# Designing a minibinder for a mixed surface on flavodoxin

How does a small helical protein grip a surface that mixes charges, exposed backbone and greasy side chains? Each calls for different chemistry, and covering a polar group costs energy unless something replaces the water it loses. This site on a Corynebacterium flavodoxin has all three, spread over loops, strands and a little helix.

The target sequence is: MSEIVGDNVVELDGVEYRFEWPADKTLLQSMLDAGIPAPHSCQMGRCGACRVHVEGPQTRMRENHVLDDFDVEAGDRLACQTLRNEGDLTAAELDYPF

The starting binder, 88 residues long, is: SRSRLRRNNRIYRERLFRRIMDKLKYKAERNPIYREVYELITNSTEEEIDEYIREYDRSDTPSEEYDRAMYFVHAYLRYQRKERLLRR

Co-folded model of the target and the binder:
Amino acid sequence: MSEIVGDNVVELDGVEYRFEWPADKTLLQSMLDAGIPAPHSCQMGRCGACRVHVEGPQTRMRENHVLDDFDVEAGDRLACQTLRNEGDLTAAELDYPF
Amino acid sequence: SRSRLRRNNRIYRERLFRRIMDKLKYKAERNPIYREVYELITNSTEEEIDEYIREYDRSDTPSEEYDRAMYFVHAYLRYQRKERLLRR
């Protein structure tokens, strides 16, 4: 019974995609479920292949072994570990600087 | 948004990449796992690095430290590809 926010947008390699983000799915899984070729590898919060910049909703990460406090404060997240805080219906804007 | 515009800026991408690579250089001076990754990046073509990643992904991961080191391999490839994609 998770809420779904449907107007999330990601820019990846010059292409803009839209996707739904249920509160009980990670950001990465939500993009993959929408068919977006989001970068990933270990999906355990260790390798950082899923690093993405996130604006909009309040979020939390299950595990983070890669990003320092400066990175997180700037809005960077490990998509494979990132969950949207329940009750926050703000649509996310994401980009991959590279 | 203004933050997104900054994230798409070449100067921002270069500064972020440099910061990531500086972390790798620091770790490589102190740890042979990170030194291996640094030498891979500096001595190999993108195709060779892609093959390294595929072999790593197929194997049982030997340690958490190798997983952490692979961050830098992925960051390097993605930066190089992004720069090539944006050239006209």
């Amino acid at each position: 019974m998770s809420e779904i926010v449907g107007d999330n947008v990601v820019e990846l390699d010059g292409v803009e995609y839209r996707f739904e983000w249920p509160a009980d799915k990670t950001l990465l899984q939500s993009m993959l479920d929408a068919g977006i070729p989001a970068p990933h590898s270990c999906q355990m919060g260790r390798c950082g292949a899923c690093r993405v910049h996130v604006e909009g909703p309040q979020t939390r990460m299950r595990e983070n072994h890669v990003l320092d406090d400066f990175d997180v404060e700037a809005g960077d997240r490990l998509a494979c570990q990132t969950l949207r805080n329940e009750g926050d219906l703000t649509a996310a804007e994401l980009d991959y600087p590279f | 948004s203004r933050s997104r515009l900054r994230r798409n800026n070449r100067i921002y991408r270069e500064r972020l990449f440099r910061r990531i690579m500086d972390k790798l250089k620091y770790k490589a001076e102190r740890n042979p796992i990170y030194r291996e990754v640094y030498e891979l990046i500096t001595n190999s073509t993108e195709e060779e690095i892609d093959e390294y990643i595929r072999e790593y992904d197929r194997s049982d991961t030997p340690s958490e430290e190798y997983d952490r080191a692979m961050y830098f391999v992925h960051a390097y490839l993605r930066y190089q590809r992004k720069e090539r994609l944006l050239r006209r």

All structures and binding effects here, however plausible, are computed predictions rather than measurements. Each variant is built on the running best and compared with it. Substitutions are always in the binder.

## 1. Positions 74 and 75

With H74->F and A75->Q, both in helix 5, predicted binding is improved. The histidine lies against target S41 and A49, and phenylalanine extends that contact to C47. Alanine only grazes target F98, whereas glutamine hydrogen-bonds to the backbone of target G48. Either could help, and both are carried forward.

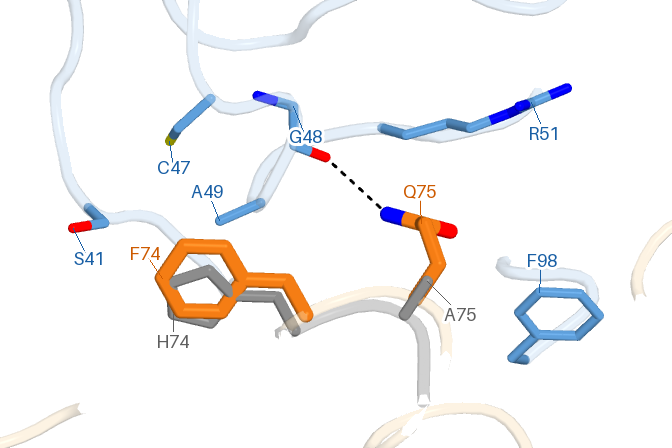
H74->F and A75->Q near target S41, C47, G48 and A49, with old side chains gray, new ones orange and target residues blue. Dashes in these pictures mark polar contacts in a single prediction; the text counts only contacts that most of the models share.

## 2. Positions 57, 64, 67 and 71

Combining D57->F, E64->L, D67->S and Y71->P gives a variant that ranks lower. Binder D57 loses its hydrogen bond to target S41, and positions 64 and 67 largely let go of target R46. Proline gives up the tyrosine's hydrogen bonds to target R51 and the C47 backbone, and may also strain helix 5. No single cause can be separated out.

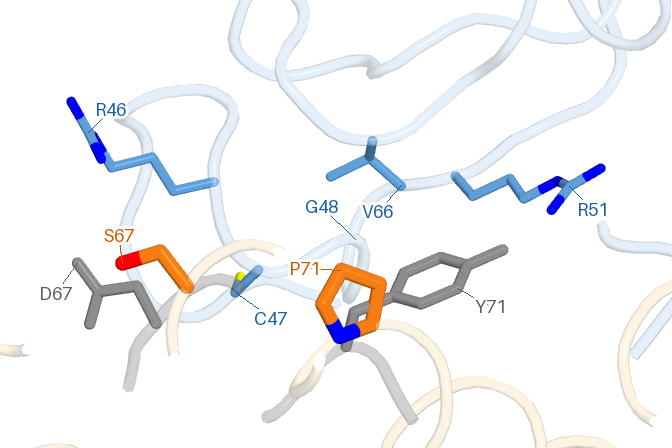
Y71->P and D67->S beside target R46, C47, R51 and V66.

## 3. Positions 8, 12, 13 and 82

N8->Y, Y12->L, R13->V and K82->I together score below the running best. Positions 8 and 12, in helices 1 and 2, lose already faint contacts. V13 and I82 still touch target F98, but valine misses target P97, which the arginine reaches. Greasier side chains do not necessarily cover more surface.

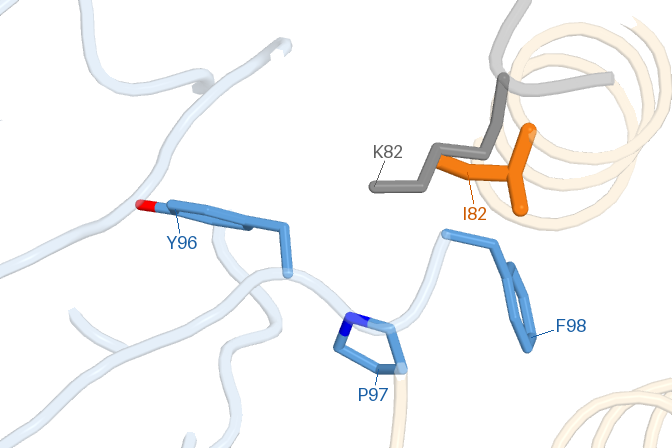
K82->I beside target Y96, P97 and F98.

## 4. Position 37

V37->A, in helix 3, ranks higher and joins the running best. Neither side chain makes lasting contact with the target, though binder Y12 settles against target P97. Alanine favors helices more than valine does, so the benefit may come through the binder's fold.

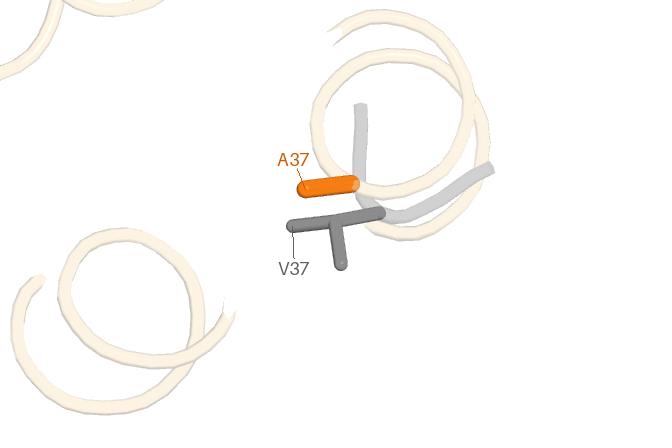
V37->A, with no target residue close enough to be drawn.

## 5. Position 74

With F74->E, predicted binding is reduced. The ring covers target S41, C47 and A49, while glutamate only brushes S41 and A49. This uncharged patch probably offers little in return for stripping water from a carboxylate.

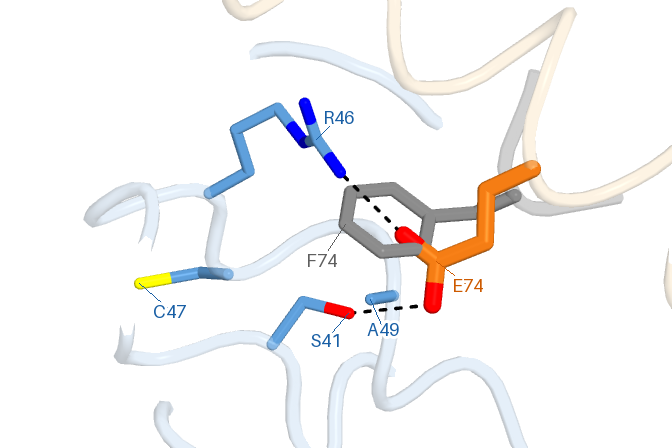
F74->E near target S41, C47 and A49.

## 6. Positions 13 and 19

The helix 2 pair R13->I and R19->V ranks far lower. Isoleucine keeps target F98 but loses P97. Valine leaves the interface, giving up R19's salt bridges with target D68 and D71 and its contact with F70. Removing a positive charge near target R51 apparently does not make up for these losses.

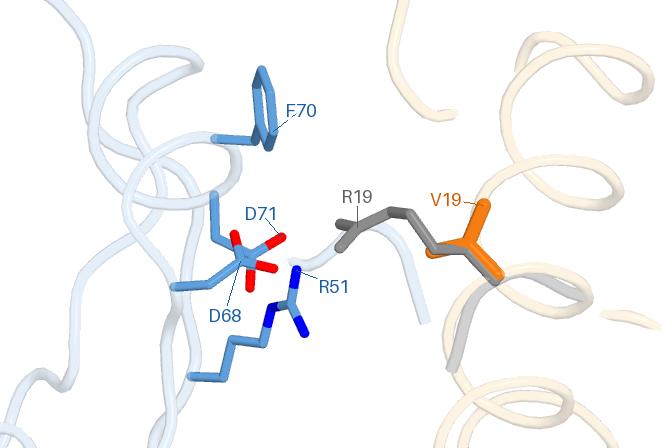
R19->V near target R51, D68, F70 and D71.

## 7. Position 68

R68->D, in helix 5, scores far below the running best. Arginine hydrogen-bonds to target H65 and rests against H65 and V66. Aspartate instead pairs with target R46, while binder D67 loses its own bridge to that residue. The new salt bridge seems merely to displace an existing one, at the cost of the arginine's contacts.

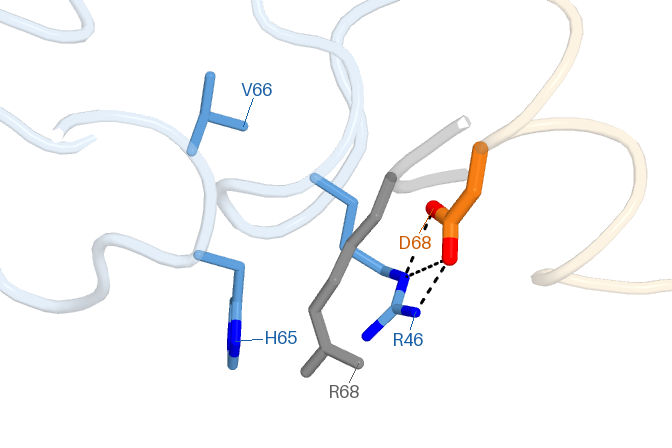
R68->D near target R46, H65 and V66.

## 8. Position 67

Predicted binding is sharply reduced by D67->E. Both acids touch target R46 and form a salt bridge with it, so the local contacts do not explain the drop. Binder R19 loses target D68 and binder R68 loses target V66, hinting that the extra methylene shifts the fit.

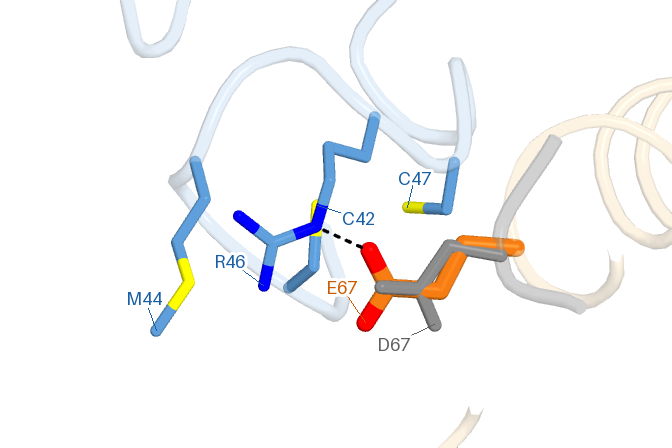
D67->E near target C42, M44, R46 and C47.

## 9. Positions 13 and 78

R13->Y with R78->T ranks far lower, and the complex can no longer be modelled reliably. In the running best, binder R13 lies against target P97 and F98. Binder R78, in helix 5, bridges to target D13, touches P39 and F98, and hydrogen-bonds to the F98 backbone. Threonine is probably too short for that role, though either substitution could be responsible.

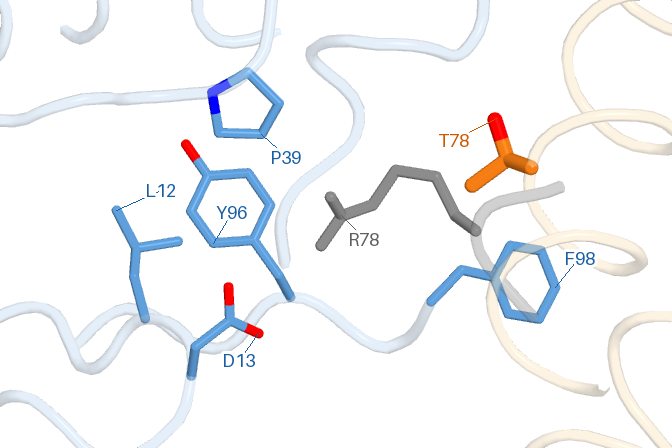
R78->T near target D13, P39 and F98.

## 10. Position 82

The K82->Y variant scores below the running best. Tyrosine touches target F98 as lysine does, but binder I20 loses F98 and binder Y12 loses target P97. The added ring may disturb the side chains gathered around the target's C-terminus.

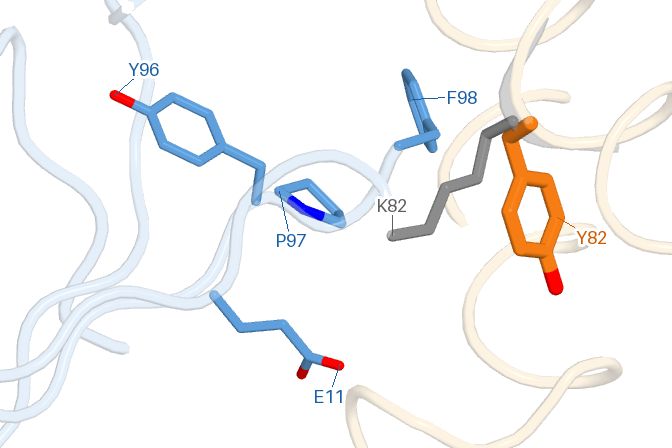
K82->Y beside target Y96, P97 and F98.

## 11. Position 20

For I20->M, in helix 2, predicted binding is greatly reduced. Isoleucine sits against target F98, which methionine hardly reaches. Both are hydrophobic, so the likely difference is shape: a compact, branched side chain gives way to a flexible one.

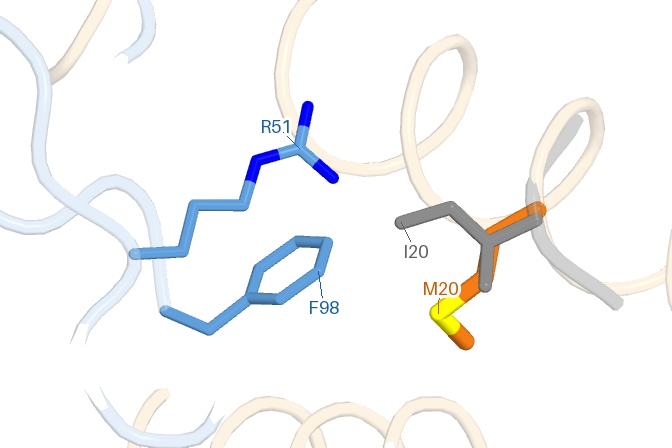
I20->M near target R51 and F98.

## 12. Positions 23 and 71

Together, K23->N and Y71->K rank far lower. Asparagine drops the salt bridge from helix 2 to target D68. K71 keeps target G48 and V66 and hydrogen-bonds to the V66 backbone, but loses the tyrosine's contact with C47 and hydrogen bond to R51. Lysine may also be unwelcome near that positive arginine.

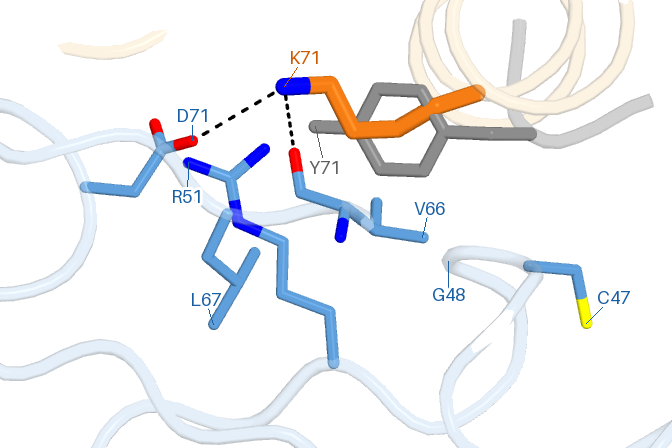
Y71->K among target C47, G48, R51 and V66.

## 13. Position 74

F74->H, which restores the starting residue, ranks lower. Histidine touches target C47 and A49 but misses S41. Because Q75 stays in place, this isolates a preference for phenylalanine, probably for its larger, less polar ring. The separate contribution of Q75 remains unknown.

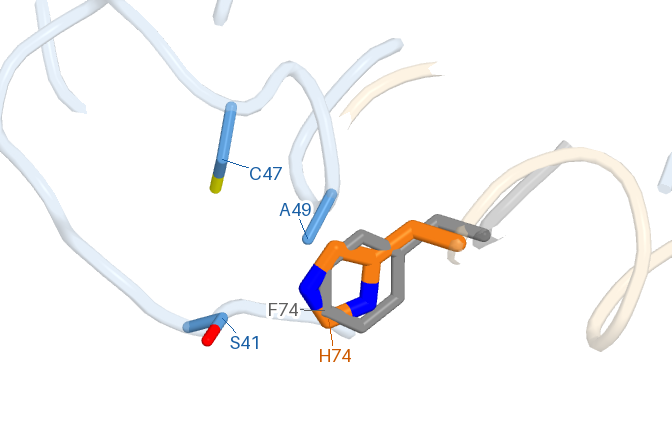
F74->H beside target S41, C47 and A49.

## 14. Positions 5, 8, 42 and 64

With L5->A, N8->Q, T42->M and E64->L, predicted binding is greatly improved, and all four are carried forward. Positions 5 and 42 stay clear of the target. Q8 hydrogen-bonds to target D95, where asparagine has no lasting partner. Leucine gives up E64's salt bridge but lies against both R46 and H65 of the target.

No substitution can take the credit alone. E64->L also appears in variant 2, where it makes no stable contact, so its fit may depend on its neighbors.

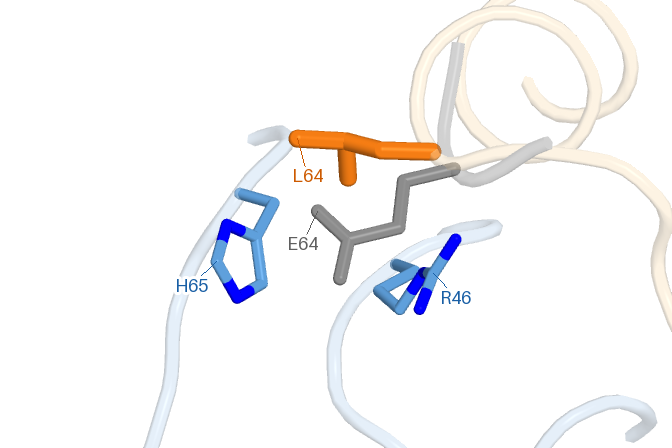
E64->L beside target R46 and H65.

## 15. Position 79

Y79->V, in helix 5, scores below the running best. Both residues touch target F98, so the contacts leave the result unexplained. Valine's smaller surface or weaker helix preference could matter.

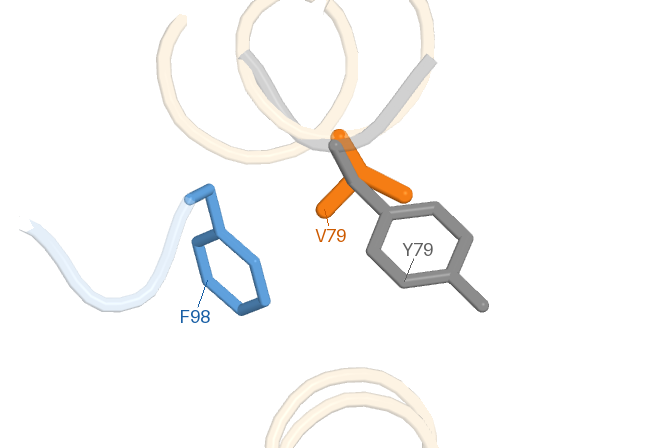
Y79->V beside target F98.

## 16. Positions 17, 41, 55 and 66

The variant carrying F17->M, I41->A, E55->D and Y66->Q ranks far lower, with no trustworthy placement on the target. Of the original residues, only binder F17 has a lasting target contact, with F98. Losing that ring may matter, as may changes to the fold from the other three.

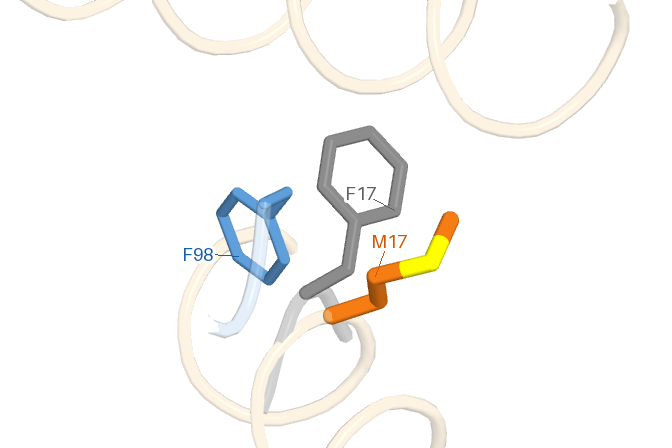
F17->M near target F98, with the variant laid onto the earlier design's pose.

## 17. Position 23

After K23->E, predicted binding is reduced. Lysine pairs with target D68, whereas glutamate stays away, and neighboring binder R19 loses target D68 and F70. An acid probably suits this acidic patch poorly, consistent with variant 12, which also removes the lysine.

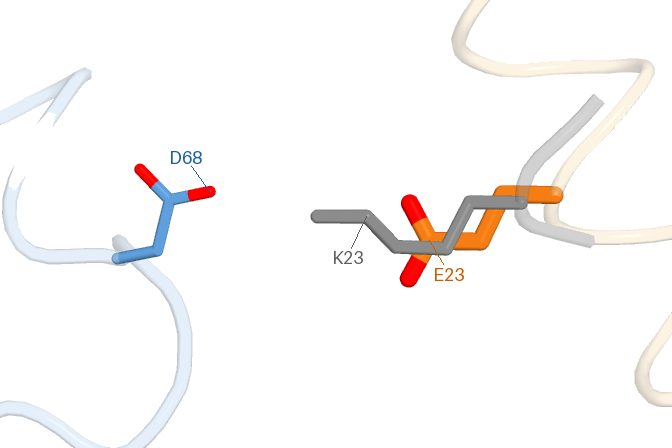
K23->E near target D68.

## What this target wants

The overall best is variant 14, which ranks far higher than the start and has a confidently predicted interface. It carries L5->A, N8->Q, V37->A, T42->M, E64->L, H74->F and A75->Q.

Its sequence is: SRSRARRQNRIYRERLFRRIMDKLKYKAERNPIYREAYELIMNSTEEEIDEYIREYDRSDTPSLEYDRAMYFVFQYLRYQRKERLLRR

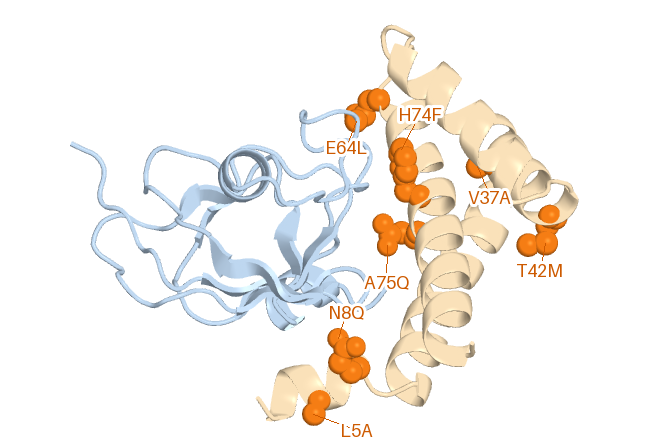
The final complex, with the target pale blue, the binder pale orange and side chains that differ from the start as orange spheres.

The predictions favor a closely fitted cluster around target F98, built from binder R13, L16, F17, I20, R78, Y79 and K82. Isoleucine at 20, tyrosine at 79 and lysine at 82 each beat a replacement tested alone.

Along the target loop from S41 to A49, they favor a nonpolar ring at binder position 74 and a short acid at 67, facing target R46. Binder R68 meets target H65, while Y71 combines an aromatic surface with a hydrogen bond to target R51. Q8, L64 and Q75 add contacts, though their support, like that for Y71, comes only from combined substitutions.

Target acids are met by long, positive side chains: binder R19 and K23 at target D68 and D71, binder R78 at target D13, and binder R4 and R7 around target E93 and D95.

The predictions disfavor acids at binder positions 23, 68 and 74, and variants that shorten R19 or R78. Even conservative swaps deserve caution at 20 and 67, where shape and length appear to count as much as chemical class.